# Nanobody design against a Moritella YceI-like protein

The target is the lipid/polyisoprenoid-binding YceI-like domain-containing protein from Moritella.

Target sequence: MKKTLLLSLALLSFQSFATEKFNLTTDFSSISFATIKKQYVVEPATMSGLTGSLDEQGRFAVIAPVANIDTGVSVRNERLNSLFFNTTENPVIMVSGQFDLASLTQPISKMIVPAEVSFYGNKKTFNFPVIITKTANAIIVSSYAPVIITASDFAIPAVNLTKLAATVGGLALSDAVPVNINLVFKK

Starting nanobody, numbered sequentially along the chain: QVQLQESGGGLVQPGGSLRLSCAASGFTLGDDAMSWVRQAPGEGREWVSSIFPSGGRTYYDDSVKGRFTIARDNVKNTLYLLMDSLKSDDTAVYYCTTTVPVGGGSRSRNVWGQGTQVTVSS

Folding the sequences together gives this model.
């Protein structure tokens, strides 16, 4: 067994460079959402710095560093990270799943893609309604409807939202946000 | 007790190499994604690399791609980060992390190691 284990370890070192087919293009990819306060004040935000891949079997992953949230207001970014998301303990959102890539026989397809989202130590599957555009060198995935994601989906403590609300005078903040994606995977 | 313990850090010259290890005890690796995360002085925690359970697919931050390799040995219950071509910007405390189930429910929590210091002298 020791020879086989050593060989397996060496093979793992070399194999890590050979398996990815389409890589997420960070500059063209983002997640967009909005926060809602007082039931009608909508504050948009984006999450950038995404990385990921999509392979020949249709397996995908997207990693979103939480520190890359941008609300357009730097103090709000800091408050979201420190008070709501607790990014010291929860620095990344990971998204993964699989769809039948071979079934994409048309240049443009409309489908619902299930994806497992891991955040705050918890996992949940959401169904993403997307348009998939296939070109010779790229696969582009765009939301055609938002997905509503809540703090309770990841068991984020209710006190985190209370702490965030205190920084804005105790205003009511929604724990539910609409989420849209725009992802570009290139060869 | 569920625990992660990093080792293998140290002082190295620019262009040098290190291998970090993360030994798991009290649970078995392989059921969830595992990650390396680093923190430079005065900075927040920065995601470095992850390995997924299905197919062993690996992902890297752009700043380390092509220089770092993440690997998992389920027999030794250990995660590795092989770091080559080290730069001064790689100086940080390196942590490993994963998720584990809690109690008898369906909830999970993050587990973090204590970290290992990597210092690349300029």
């Amino acid at each position: 067994m020791k020879k086989t284990l050593l060989l397996s370890l060496a093979l793992l070192s070399f194999q890590s460079f050979a398996t990815e087919k389409f890589n997420l293009t960070t500059d063209f990819s983002s997640i967009s959402f909005a926060t809602i306060k007082k039931q009608y004040v909508v504050e948009p935000a984006t999450m950038s710095g995404l990385t990921g891949s999509l392979d020949e079997q249709g397996r995908f992953a997207v990693i979103a560093p939480v520190a890359n949230i941008d609300t357009g207001v730097s103090v709000r970014n800091e408050r979201l990270n420190s008070l709501f998301f607790n990014t010291t303990e929860n620095p990344v959102i990971m998204v993964s799943g699989q769809f039948d890539l071979a079934s994409l026989t048309q240049p443009i397809s409309k489908m619902i893609v299930p994806a497992e989202v891991s955040f705050y130590g918890n996992k949940k599957t959401f169904n993403f309604p997307v348009i998939i555009t296939k070109t010779a060198n790229a696969i582009i995935v765009s939301s055609y409807a938002p997905v509503i994601i809540t703090a309770s989906d990841f068991a984020i403590p209710a006190v985190n939202l209370t702490k965030l609300a205190a920084t804005v005078g105790g205003l009511a903040l929604s724990d539910a946000v609409p989420v849209n994606i725009n992802l570009v995977f290139k060869k | 007790q569920v625990q992660l313990q990093e080792s293998g850090g140290g002082l190295v010259q620019p262009g040098g190499s290190l291998r970090l290890s993360c030994a798991a005890s009290g649970f078995t690796l392989g059921d969830d994604a595992m990650s390396w995360v680093r923190q430079a002085p005065g900075e927040g925690r920065e995601w470095v690399s992850s390995i997924f359970p299905s197919g062993g697919r690996t992902y890297y931050d752009d700043s380390v791609k092509g220089r770092f390799t993440i690997a998992r040995d389920n027999v030794k219950n250990t995660l590795y980060l092989l770091m080559d071509s080290l730069k001064s910007d790689d100086t940080a405390v390196y942590y490993c992390t994963t998720t584990v189930p809690v109690g008898g429910g369906s909830r999970s929590r993050n587990v973090w190691g204590q970290g290992t210091q990597v210092t690349v002298s300029s």

All structures and effects on binding here are computed predictions, not measurements.

## CDR2 and the target's strands

Candidate 1 makes F52L in CDR2, where the phenylalanine rests against target A61, M94 and S96. True or false: this change strengthens predicted binding.

Prediction: False; modelled binding is far weaker, and the starting design remains the current lead. No reliable binding arrangement emerges. Leucine is hydrophobic too, but may not cover these strands as a flat ring does.

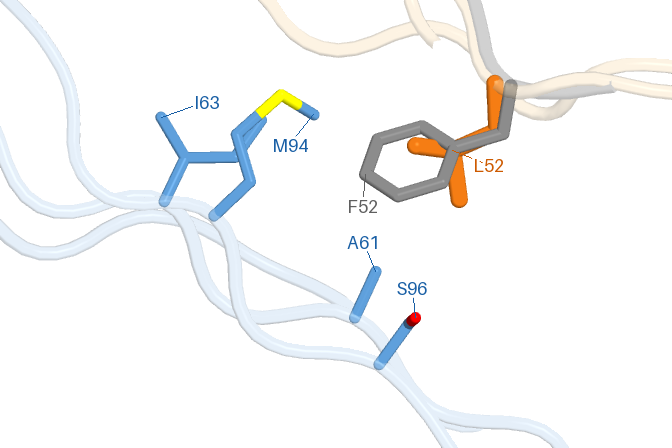
F52L beside target A61, M94 and S96, with the old side chain gray, the new one orange and target residues blue. The close-ups each come from a single predicted structure, whose polar contacts are dashed; the text goes by what most predictions agree on, which may be fewer bonds.

Candidate 2 replaces the same ring through F52W. Would the binder be expected to hold on more firmly?

Prediction: No, far less firmly. Its placement is again uncertain. With both a smaller and a larger replacement failing, the site probably suits phenylalanine's particular shape.

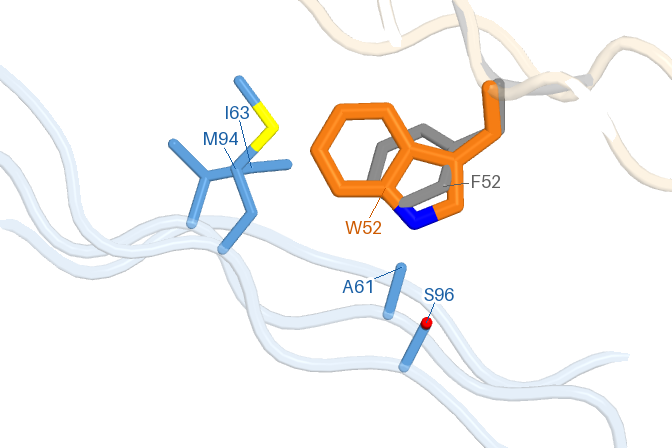
F52W, laid onto the earlier pose, with target A61, I63, M94 and S96.

## The CDRs around the target's loops and strands

Candidate 3 is D31Y/N110Y. In CDR1, D31 grazes target K123; in CDR3, N110 hydrogen-bonds to target N90 and the E89 backbone. Is its predicted binding worse than the current lead's?

Prediction: Yes, much worse. The complex is too uncertain to reveal new contacts. Losing asparagine's hydrogen bonds may matter, but either change could be responsible.

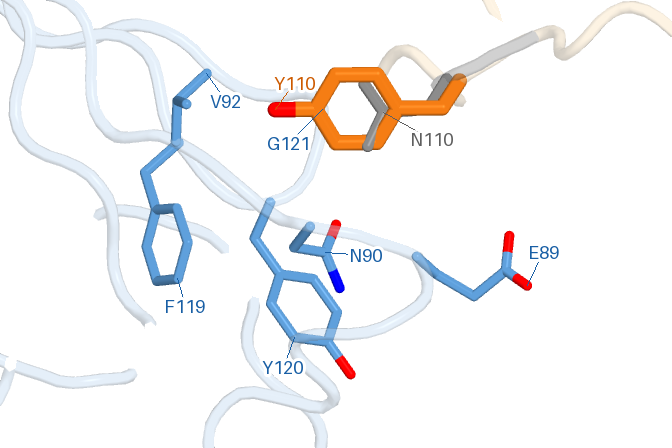
N110Y with target E89, N90, Y120 and G121.

Candidate 4, R57N/N110R, alters that asparagine and CDR2's R57, which bonds to the target F60 backbone and lies against the similarly positive target R59. True or false: it is predicted to bind less tightly than the current lead.

Prediction: True, less tightly. The binder shifts, and its T99 leaves target G121. N57 only brushes target K21 and S53, and R110 only target E89 and P91. The lost hydrogen bonds probably outweigh any relief from charge repulsion.

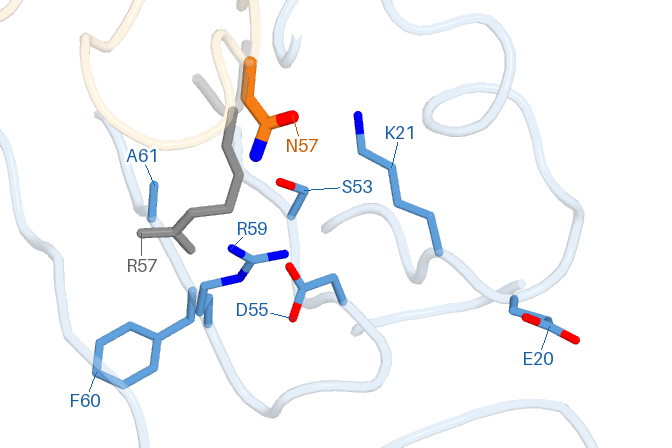
R57N with target K21, S53, R59 and F60.

Candidate 5, R57Y/S108T, replaces the same arginine along with CDR3's S108, whose backbone bonds to target N122. True or false: the pair improves predicted binding.

Prediction: True, and it becomes the current lead. Y57 lies against target K21 and hydrogen-bonds to target D55, while T108 bonds to the target G121 backbone. Tyrosine plausibly removes repulsion while preserving contact, though the two changes' contributions are not separated.

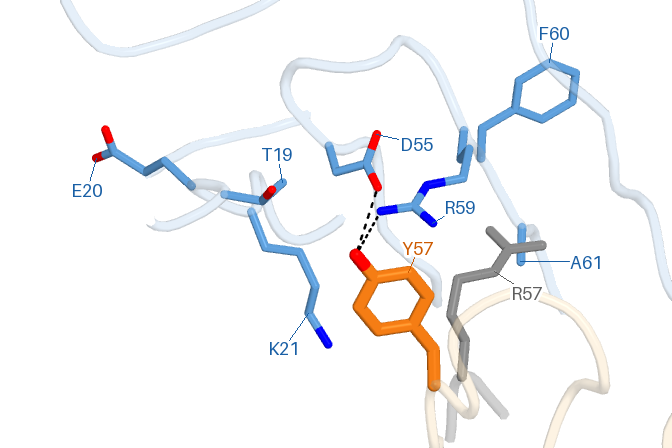
R57Y with target K21, D55 and R59.

Candidate 6 is L29I/G55Y. CDR1's L29 has no lasting target contact, and CDR2's G55 just reaches target R59. Would the modelled grip be firmer?

Prediction: Yes, firmer, and both changes carry forward. I29 still makes no stable contact, whereas Y55 leans on target R59 and hydrogen-bonds to target Q98. Aromatic rings often pack well against arginine, but this pair alone cannot assign the credit.

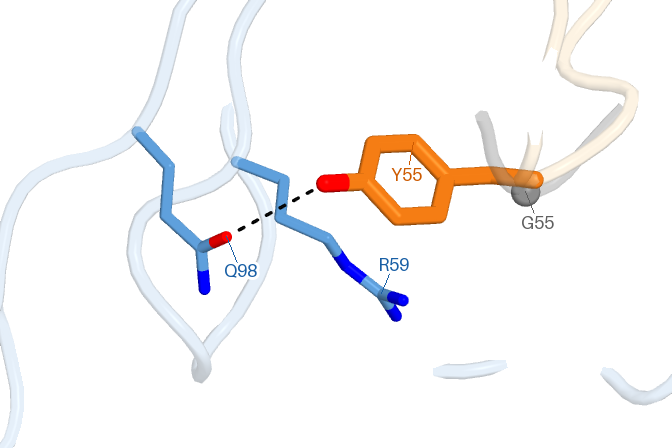
G55Y with target R59 and Q98, the old binder laid onto the new pose.

Candidate 7 makes N110Y alone. The asparagine bonds to target N90 and the E89 backbone, and now also touches target G121. Is predicted binding poorer than the current lead's?

Prediction: Yes, it is poorer. Y110 settles against target N90, Y120 and G121 without the old hydrogen bonds, and binder W112 loses its bonds to target E89. Extra bulk apparently cannot replace this polar network.

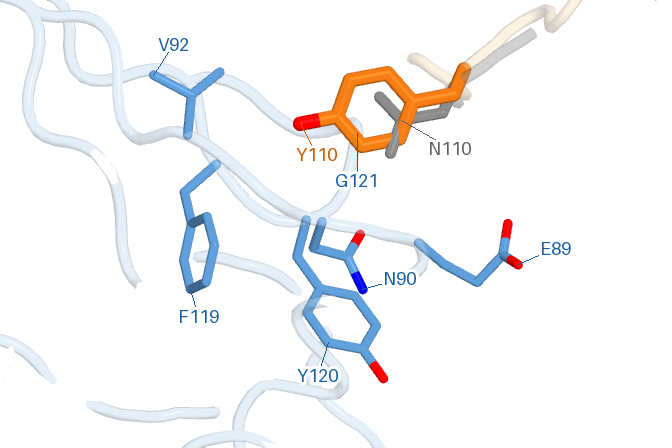
N110Y amid target E89, N90, Y120 and G121.

## CDR3 and the turn at target G121

Candidate 8 is S50L/T99H. CDR2's S50 skims target M94, and CDR3's T99 sits against target G121. True or false: computed binding is looser than the current lead's.

Prediction: True, far looser. The binder has no dependable placement. Either larger side chain might crowd the interface, but there are no contacts to confirm this.

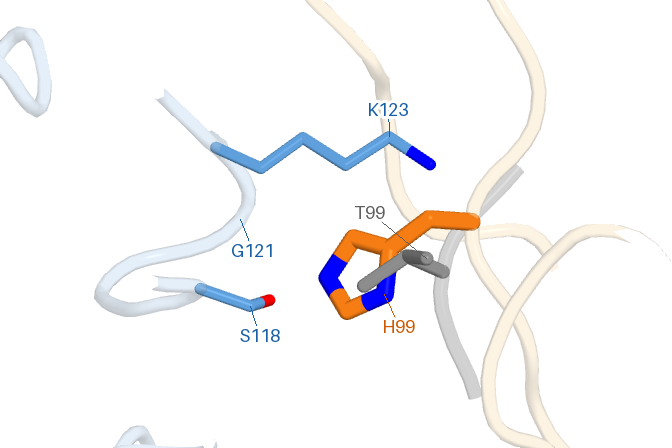
T99H with target S118, G121 and K123.

Candidate 9, Y57N/T99Y, changes that threonine and binder Y57, which now touches target K21 and bonds to target D55 and R59. True or false: predicted binding strengthens.

Prediction: False; it weakens greatly. Y99 reaches target M94, S118, G121 and K123, but the binder shifts, N57 makes no lasting contact, and binder N110 loses its bond to target N90. Those losses may outweigh the new packing.

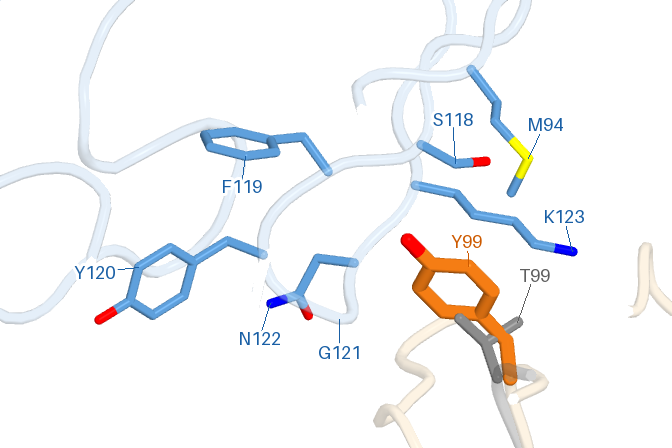
T99Y with target M94, S118, G121 and K123.

Candidate 10 makes only T99R, again replacing the threonine against target G121. Would the binder be expected to hold more firmly?

Prediction: Yes, more firmly, making this the current lead. R99 lies along target S118 and F119 and hydrogen-bonds to the backbones of target Y120 and N122. Binder S106 and R107 gain bonds to the target's N122–K123 stretch, while binder T108 and R109 lose bonds to target G121. Arginine's flexible reach and hydrogen-bond donors probably suit the turn's backbone oxygens.

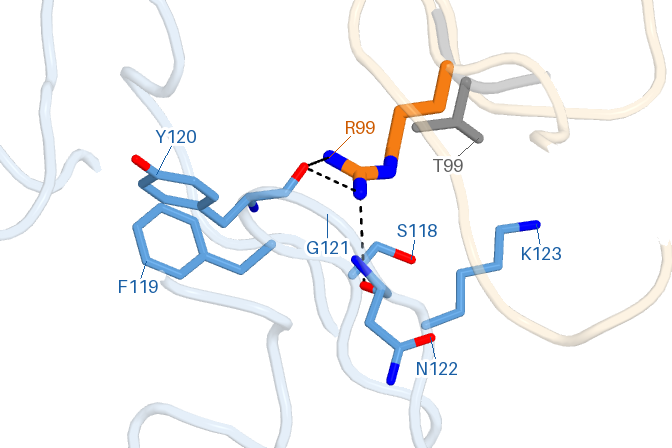
T99R with target S118, F119, Y120 and N122.

## The surfaces around target R59 and K123

Candidate 11 makes Y55W/Y59G in CDR2. Y55 touches and bonds to target R59; Y59 covers target G52, S53, A61 and I63, bonding to S53. Is its modelled binding worse than the current lead's?

Prediction: No, about equivalent, and the lead stays. G59 keeps only glancing contacts, but W55 spreads over target S53, R59, F60 and A61, and binder Y57 trades target K21 and D55 for G52. The larger ring may compensate for the missing one.

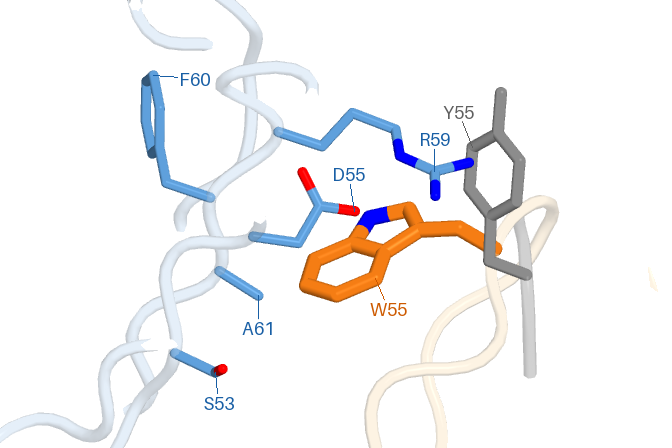
Y55W with target S53, R59, F60 and A61.

Candidate 12, D32Y/R99T, replaces CDR1's D32, which forms a salt bridge with target K123, and the arginine bonded to the target's turn. True or false: it is expected to bind less tightly than the current lead.

Prediction: True, by a wide margin. Y32 scarcely reaches target K123, and T99 rests on target G121 and K123. Neighbouring CDR3 bonds move back from target N122 and K123 to G121. Undoing T99R likely hurts, and D32Y may add to the cost.

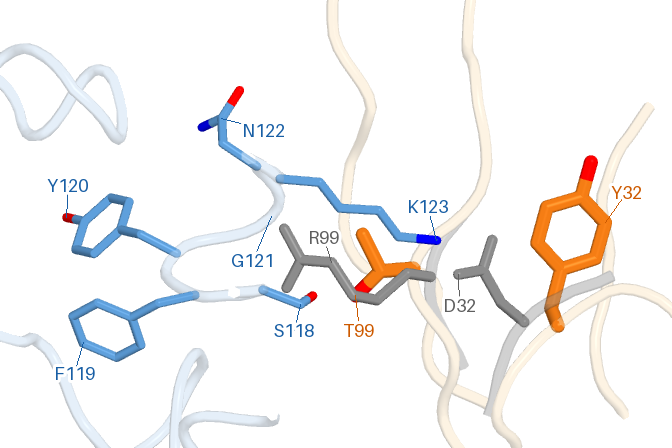
D32Y/R99T with target G121, N122 and K123.

Candidate 13 makes Y55G, removing the ring beside target R59. True or false: this strengthens computed binding.

Prediction: False; it becomes far weaker. G55 has no persistent contact. Farther off, binder R99 loses its contacts with target F119, Y120 and N122, although binder T108 gains a bond to target G121. Position 55 therefore matters in its own right, perhaps by steadying the whole binder.

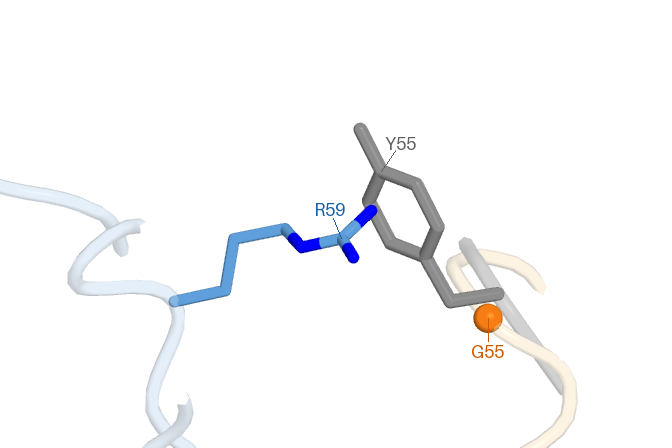
Y55G with target R59.

Candidate 14, D32N/Y55P, alters the residues paired with target K123 and R59, respectively. Would the predicted hold be firmer?

Prediction: No, about as firm as before, so neither change is kept. N32 loses the salt bridge and P55 merely brushes target R59, while binder R99 and T108 gain bonds to target S118 and N122, respectively. The contacts do not fully explain the tie. Rigid proline may support the loop in a way flexible glycine cannot.

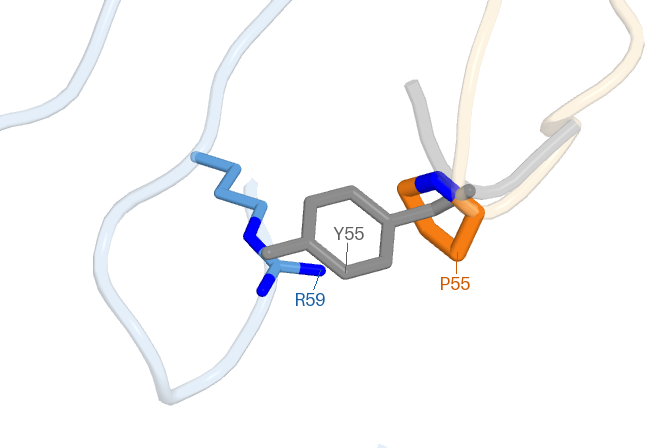
Y55P with target R59.

Candidate 15 is A33K/Y55W. CDR1's A33 nestles against target M94, and binder Y55 against target R59. Is predicted binding worse than the current lead's?

Prediction: Yes, far worse. No trustworthy complex emerges. Since W55 is tolerated in candidate 11, suspicion falls on placing a long, charged lysine against methionine, although that earlier candidate also lacks Y59.

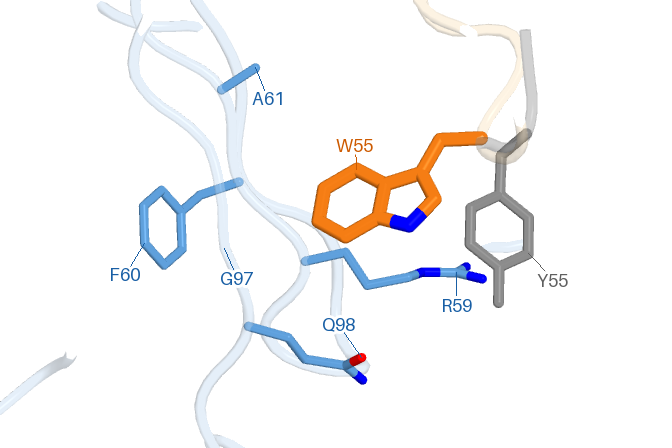
Y55W, laid onto the earlier pose, with target R59, F60, A61 and Q98.

Candidate 16 is Y57F/V102L. Binder Y57 touches target K21 and bonds to target D55 and R59; CDR3's V102 has no regular contact. True or false: modelled binding is less tight than the current lead's.

Prediction: False; it is roughly equal, and the lead stays. F57 lies against target R59, L102 remains unengaged, and binder R99 loses its bond to target N122. The ring at 57 may matter more than its hydroxyl.

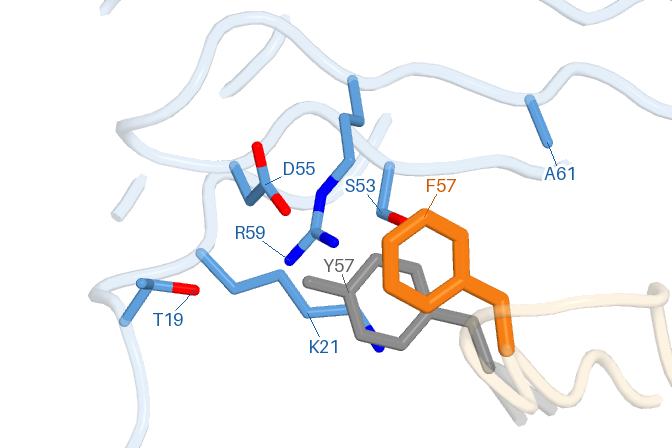
Y57F with target K21, D55 and R59.

## The whole interface

The best design is candidate 10, carrying L29I/G55Y/R57Y/T99R/S108T. Its predicted binding is far better than the starting design's, and its interface is modelled with confidence.

Final sequence: QVQLQESGGGLVQPGGSLRLSCAASGFTIGDDAMSWVRQAPGEGREWVSSIFPSYGYTYYDDSVKGRFTIARDNVKNTLYLLMDSLKSDDTAVYYCTTRVPVGGGSRTRNVWGQGTQVTVSS

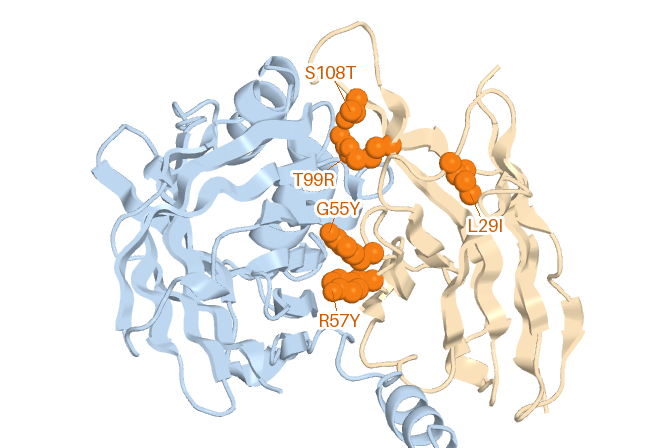
The final complex, with the target pale blue, the binder pale orange and side chains that differ from the start as orange spheres.

Against the target's strands, the predictions favor an aromatic CDR2: phenylalanine at 52, tyrosine at 55 and an uncharged ring at 57 near target R59. Binder Y59 extends this surface, though it is dispensable alongside W55. At the target's turn they favor arginine at 99 for backbone hydrogen bonds, and beside target E89 and N90, a compact, polar asparagine at 110. Binder framework residues V37, R45, W47 and W112 also make contact but are untested, and the D32 salt bridge appears optional in at least one combination.

The predictions argue against leucine or tryptophan at binder position 52, glycine at 55 and tyrosine at 110. They also disfavor changes such as lysine at 33, asparagine at 57 and histidine or tyrosine at 99, with less certainty because each appears only alongside another change.